The target was the Ner winged helix-turn-helix DNA-binding domain-containing protein from Syntrophaceae, possibly a single domain of it: MTPGQIKGALSDNGYTQKSLAREIRRSENSVSRTIHRQMVSDYVMRAIAERIGKPPQEVFPEYYLQPPKRSTSKVIKSRKGVPR

The starting design was a minibinder of 94 residues: PSKAELRKMSERELQREINAHARVVARLQRKLEKVQAGGASPAEARAALEEGIAEDEAIDDVITVAKEKGYSRLKAQLNRLLDILEAILDALPQ

Structure prediction before any mutation:
């Protein structure tokens, strides 16, 4: 999902970046930077996905899709996995 | 200090606050290393997590004030500290 889609989906579920940050006990700046792909945090990414009601693989596919890069020769898969 | 107190600080005073936060983050990194080496009790690990959560919030307050005052260099330093701290928090037992 794009940063705009993530923000919209959070808003649709009753969350601001501030209220989400407070609920998960993390800085609002960390939530914002995670949404914009400026920071990588498994904890924050899973928290966002949970509040949107989607799996993390759908919200942040580049970090969570299937780990084996050799299977990326299957043209259907996006460029994901969790290489970090 | 509270955000109200931070707003009254000069740029130099804010830099000193950032330096103090850098020392706290460095201490938390050492605590994480102890936890990862198996040298920390569960109670010590929980205490480190709570200290890190409080530090995360404190750094965010300074970021808010640095943004308000237009101190781009201080904001950049704080974001680097926050990146380090978030990595520590992700690695500690939740």

The site on the target combined positively charged Arg25, Arg26 and Arg33 with polar Ser27, Asn29, Ser30 and Ser41, along with Met39, Asp42 and Tyr43. The binder's third helix lay along the target's stretch from Arg25 to Asn29, while its fourth helix and tail reached Arg26, Arg33 and the region from Met39 to Tyr43. All structures and outcomes described here were computed, not measured in experiments. Each trial was compared with the baseline, the best design up to that point.

Trial 1 put valine in place of the binder's Ala48 and tyrosine in place of Glu57, and predicted affinity increased greatly. Both sat on the third helix, where neither original residue had a steady target contact. Val48 made none either, but Tyr57 packed against the target's Arg25, Arg26 and Ser27. Aromatic rings lie well against long arginine side chains, making tyrosine the likelier contributor, although it was not tested alone. Both substitutions entered the baseline.

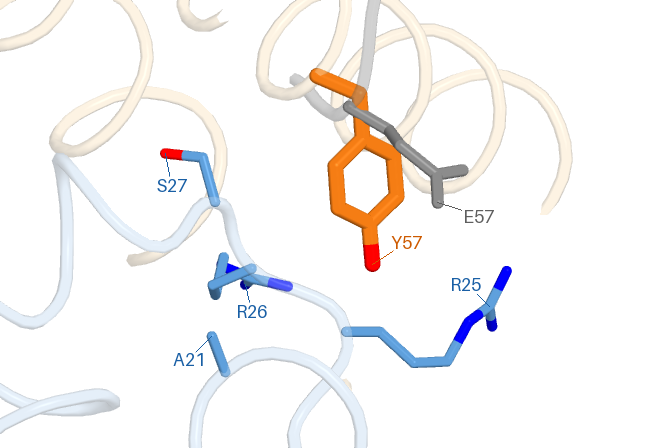
Tyrosine in place of Glu57 near the target's Arg25, Arg26 and Ser27, with the old side chain gray, the new one orange and target residues blue. Throughout, dashed lines are the polar contacts of just the one model drawn; the text follows the consensus of the predictions, so the two can differ.

With valine in place of Leu82 and proline in place of Asp83, both on the fourth helix, the modelled interaction got weaker in trial 2. Leu82 had packed against the target's Asn29, which the shorter valine only grazed. Proline traded the salt bridge with the target's Arg33 for packing on Met39, and may also have strained the helix. The pair was discarded.

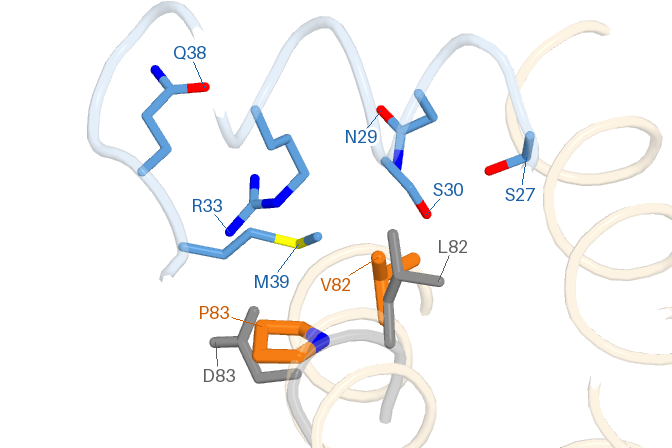
Valine in place of Leu82 and proline in place of Asp83, near the target's Asn29, Arg33 and Met39.

Trial 3, with alanine in place of Ile53 and tryptophan in place of Asp83, was predicted to weaken binding sharply. Alanine hardly reached the target's Arg25, where isoleucine had packed, and tryptophan rested on the target's Met39 without replacing the salt bridge to Arg33. The binder's Asp60 and Gln94 also lost hydrogen bonds. The baseline stood.

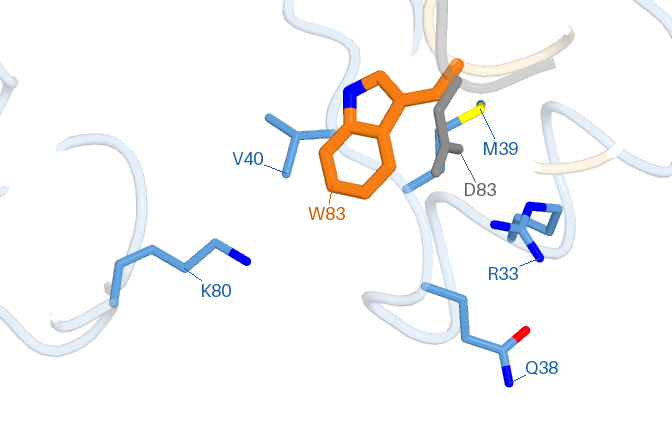
Tryptophan in place of Asp83, near the target's Arg33, Gln38 and Met39.

Isoleucine in place of Arg46 and arginine in place of Tyr57 decreased predicted affinity in trial 4. Position 46 had no steady contact either way, but Arg57 gave up the ring's packing on the target's Arg25, Arg26 and Ser27, and its positive charge plausibly suited that patch poorly. The binder's Asp56 also lost hydrogen bonds to the target's Ser27 and Ser30. Neither substitution was kept.

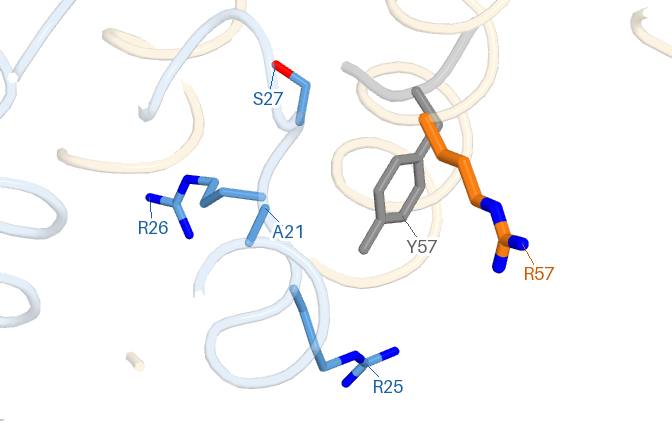
Arginine in place of Tyr57, near the target's Arg25, Arg26 and Ser27.

Trial 5 placed valine in place of Ile53 and threonine in place of Asp60, and the modelled interaction got much weaker. Valine still packed on the target's Arg25, while threonine exchanged a hydrogen bond to the backbone of the target's Asn29 for one to Ser27. These modest shifts did not explain so large a drop. The pair was set aside.

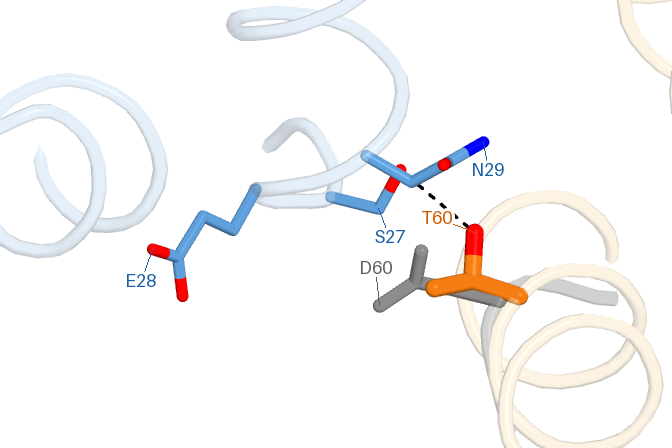
Threonine in place of Asp60, near the target's Ser27, Glu28 and Asn29.

In trial 6, phenylalanine in place of Tyr57 and lysine in place of Glu86 were predicted to weaken binding. Phenylalanine preserved the ring's packing, so suspicion fell on the fourth helix. There Glu86 had formed a salt bridge with the target's Arg26 and a hydrogen bond with Ser30. Lysine kept only the packing on Met39 and brought a like charge near the arginine. The baseline was unchanged.

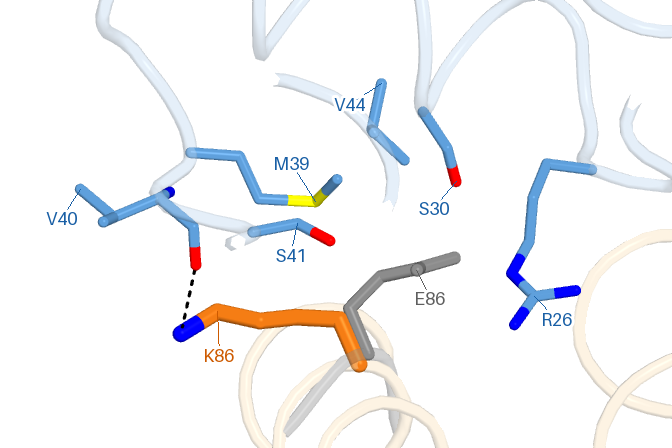
Lysine in place of Glu86, near the target's Arg26, Ser30 and Met39.

Predicted affinity decreased steeply in trial 7, which had tryptophan in place of Asp56 and glutamine in place of Tyr57. Asp56 had hydrogen-bonded to the target's Ser27 and Ser30, with Tyr57 packed alongside. The variant could not be placed reliably on the target, so its contacts were unknown, though a bulky ring may not have fitted the aspartate's small polar niche. It was dropped.

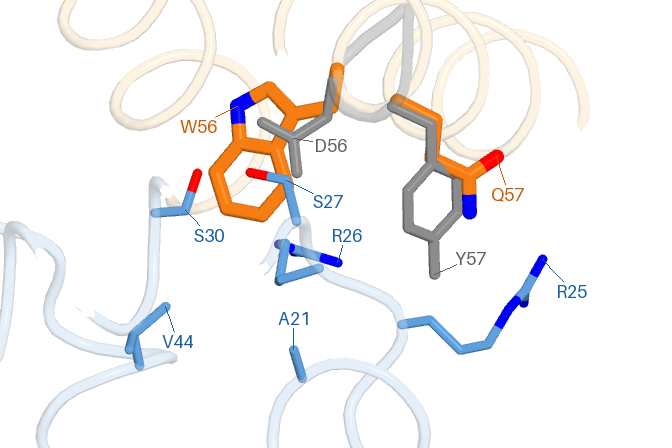
Tryptophan in place of Asp56 and glutamine in place of Tyr57, laid onto the earlier design's pose near the target's Arg26, Ser27 and Ser30.

Trial 8 combined glutamine in place of Tyr57 with glutamine in place of Leu82, and the modelled interaction got stronger. Gln57 had no steady contact, but Gln82 hydrogen-bonded to the target's Ser27 and Asn29, where leucine had only packed on Asn29. An amide can both donate and accept hydrogen bonds, which probably suited this polar surface. The binder's Asp90 also gained a salt bridge with the target's Arg26. Both glutamines were carried forward, and their success pointed to Trp56 as the main trouble in trial 7.

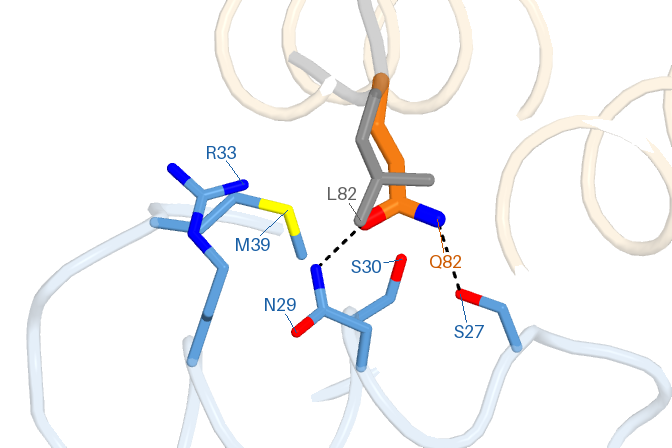
Glutamine in place of Leu82, near the target's Ser27, Asn29 and Ser30.

Glutamine in place of Ile53 and tyrosine in place of Asp60 were predicted to weaken binding in trial 9. Gln53 still packed on the target's Arg25, but the binder's nearby Glu50 lost its salt bridge to that arginine. Tyr60 spread over the target's Ser27, Glu28 and Asn29 without the aspartate's backbone hydrogen bond. The added packing apparently did not offset these losses, and neither substitution stayed.

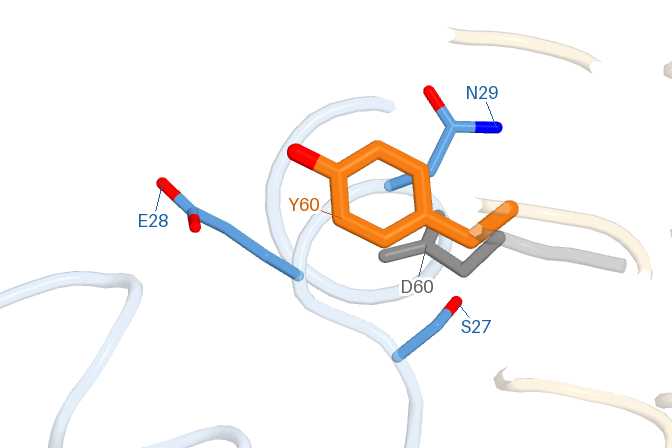
Tyrosine in place of Asp60, near the target's Ser27, Glu28 and Asn29.

Trial 10 used serine in place of Asn79 and glutamate in place of Asp83, and predicted affinity decreased markedly. Serine kept a backbone hydrogen bond with the target's Arg33 but lost the packing there and the hydrogen bond to Asn29. Glutamate, despite retaining the negative charge, packed on the target's Met39 instead of pairing with Arg33. Side-chain length therefore seemed to matter as well as charge. The baseline held.

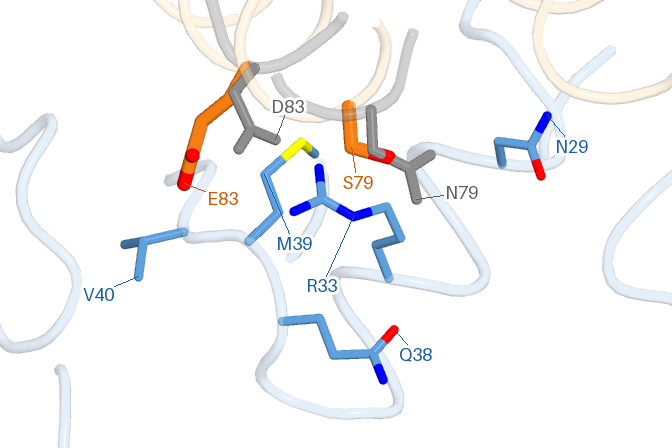
Serine in place of Asn79 and glutamate in place of Asp83, near the target's Asn29, Arg33 and Met39.

The modelled interaction got far weaker in trial 11, with lysine in place of Gln82 and serine in place of Asp83. Lysine hydrogen-bonded to the target's Ser27 and Ser30 but no longer to Asn29, and serine scarcely met Arg33. Together they removed a salt bridge and made the binder more positive beside a target arginine, a plausible reason for the drop. Both were rejected.

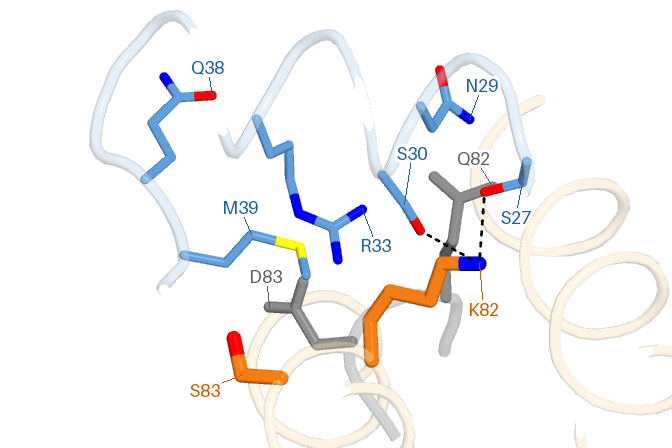
Lysine in place of Gln82 and serine in place of Asp83, near the target's Ser27, Ser30 and Arg33.

Trial 12 introduced arginine in place of the binder's Ala20 and arginine in place of its Lys34, leaving predicted affinity about the same. Both lay on the second helix, with no steady target contact before or after. They were not adopted.

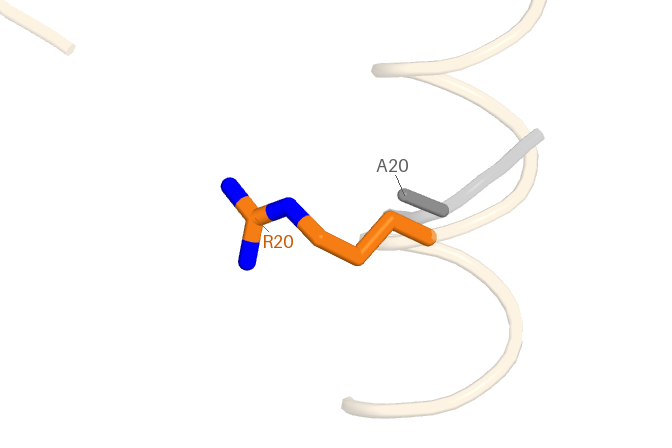
Arginine in place of Ala20, with no target residue close enough to be drawn.

Alanine in place of Ile53, now with phenylalanine in place of Leu89, was predicted to weaken binding in trial 13. Phenylalanine packed on the target's Arg26 as leucine had. Alanine again fell almost out of reach of the target's Arg25, and the binder's Glu50 lost its salt bridge there, suggesting that isoleucine helped hold that arginine in position. The baseline remained.

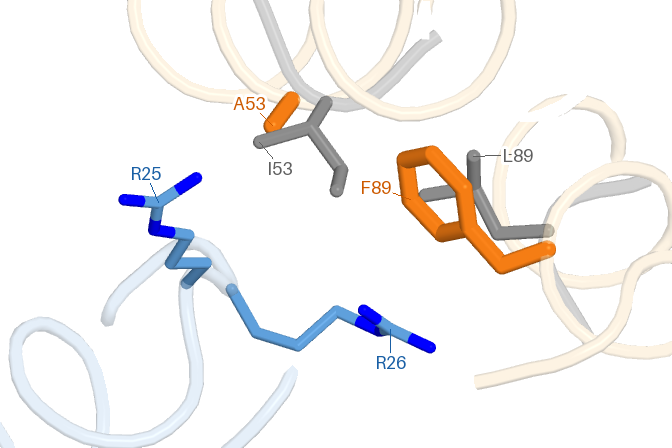
Alanine in place of Ile53 and phenylalanine in place of Leu89, near the target's Arg25 and Arg26.

In trial 14, aspartate in place of Glu50 and glycine in place of Ala87 left the modelled interaction essentially unchanged. The shorter acid still formed the salt bridge with the target's Arg25, and glycine gave up only a glancing contact with the target's Lys80. Neither was retained.

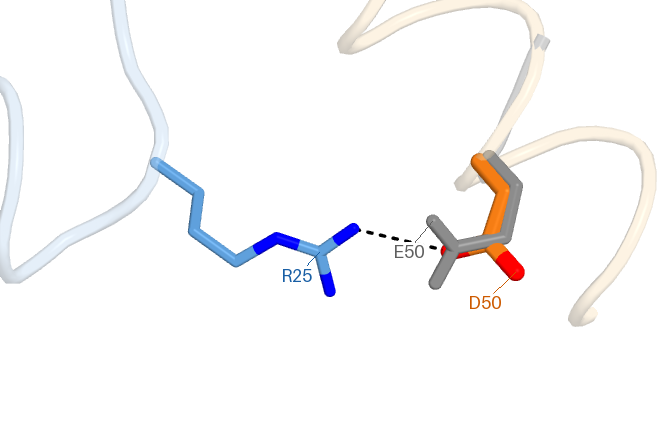
Aspartate in place of Glu50, near the target's Arg25.

Trial 15 had histidine in place of Arg46 and methionine in place of Ala91, with no clear change in predicted affinity. Neither position held a steady target contact in either form. The binder's Asp90 lost its salt bridge with the target's Arg26, as in trial 14, so that pairing appeared dispensable. The baseline stayed.

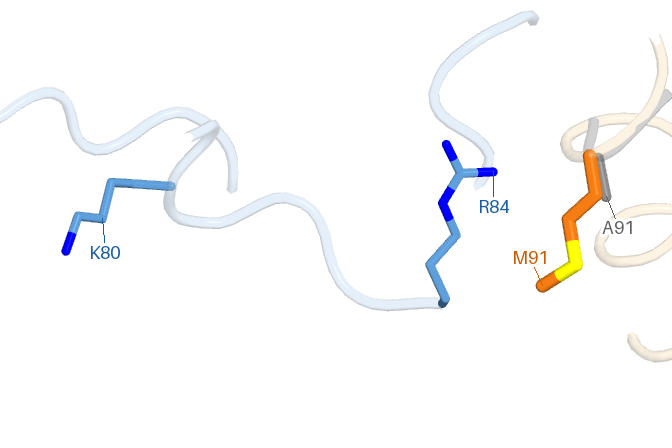
Methionine in place of Ala91, near the target's Lys80 and Arg84.

Glutamine in place of the binder's Ala26 and glutamine in place of its Lys75 were predicted to leave binding much as it was in trial 16. Neither position engaged the target steadily. Elsewhere, the binder's Gln82 gained contacts and Gln94 lost its hydrogen bond to the target's Arg26, with no evident net effect. The pair was not kept.

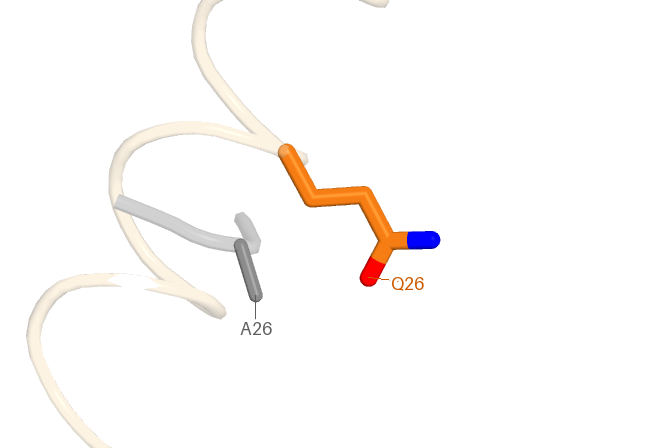
Glutamine in place of the binder's Ala26, with no target residue close enough to be drawn.

With serine in place of Asp60 and glutamine in place of Asn79, predicted affinity held roughly level in trial 17. Serine still hydrogen-bonded to the target's Asn29. Glutamine lost the asparagine's bond to Asn29 but, unlike Ser79 earlier, kept its packing on the target's Arg33. Similar polar groups thus seemed tolerable here, though the baseline did not change.

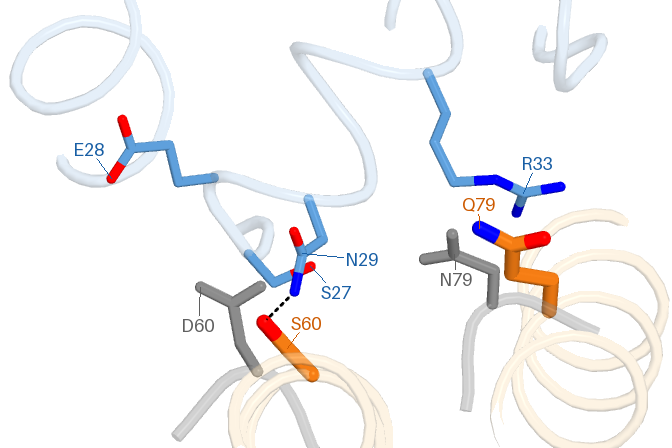
Serine in place of Asp60 and glutamine in place of Asn79, near the target's Ser27, Asn29 and Arg33.

Trial 18 put arginine in place of Glu86 and arginine in place of Asp90, and the modelled interaction got much weaker. Both acids had paired with the target's Arg26, and Asp90 had also hydrogen-bonded to Ser41 and the backbone of Asp42. No dependable arrangement of the complex emerged, so repulsion from the reversed charges was only a likely explanation. The variant was discarded.

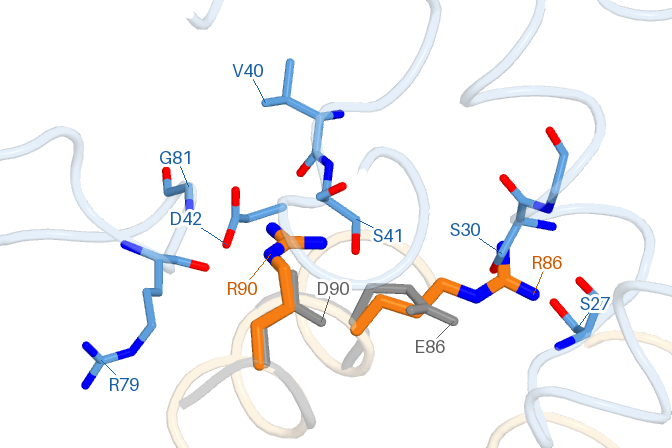
Arginine in place of both Glu86 and Asp90, laid onto the earlier design's pose near the target's Ser30, Ser41 and Asp42.

Tyrosine in place of Gln57 and methionine in place of Glu86 were predicted to strengthen binding in trial 19. Tyrosine restored packing on the target's Arg25, Arg26 and Ser27 and hydrogen-bonded to the backbone of Arg26, while the binder's Asp56 regained its bonds to Ser27 and Ser30. Methionine gave up glutamate's salt bridge and hydrogen bond but packed on the target's Arg26 and Met39. An acid was evidently not required at position 86, although methionine may have been merely tolerated beside the tyrosine's gain. Both substitutions were carried forward.

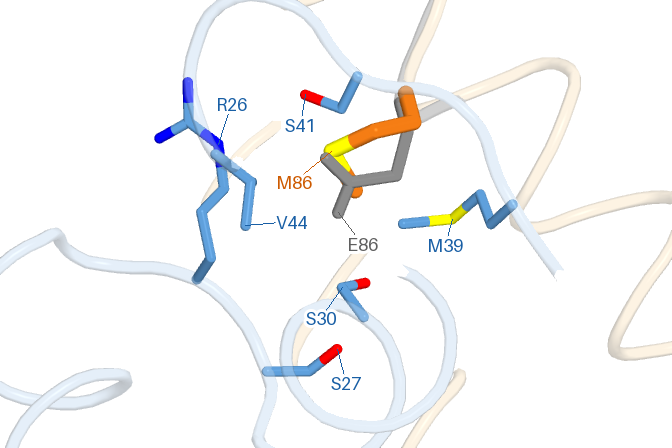
Methionine in place of Glu86, near the target's Arg26, Ser30 and Met39.

That variant was the best overall, with a confidently modelled interface and a predicted affinity far above the starting design's. It differed from the start by Val48, Tyr57, Gln82 and Met86: PSKAELRKMSERELQREINAHARVVARLQRKLEKVQAGGASPAEARAVLEEGIAEDYAIDDVITVAKEKGYSRLKAQLNRLQDILMAILDALPQ

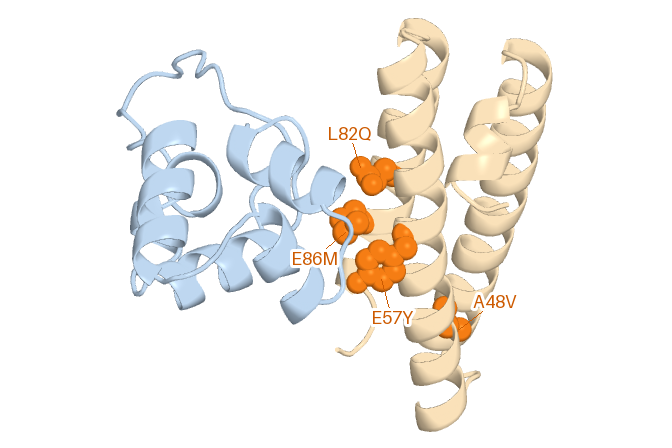
The whole final complex, with the target pale blue, the binder pale orange and the side chains that differ from the start as orange spheres.

Since substitutions came in pairs, the preferences at single positions remained inferences. On the binder's third helix, the predictions favored an acid at 50 and isoleucine at 53 against the target's Arg25, aspartate at 56 for Ser27 and Ser30, and tyrosine at 57 across Arg25, Arg26 and Ser27. Aspartate or serine served at 60, hydrogen-bonding to Asn29. On the fourth helix, they favored an amide at 79 beside the target's Arg33, glutamine at 82 among Ser27, Asn29, Ser30 and Arg33, and specifically aspartate at 83 for the salt bridge with Arg33. Methionine or glutamate suited 86, between the target's Arg26 and Met39, while Asp90 anchored the helix at Ser41 and Asp42.

The predictions disfavored positive side chains at binder positions 57, 82, 86 and 90, bulky rings at 56 and 60, and every tested replacement of Ile53 or Asp83. Pairs of substitutions away from the contact surface made little difference. Overall, they favored a binder that met the target's arginines with well-placed acids and close packing, and its serines and asparagine with hydrogen-bonding side chains of the right reach.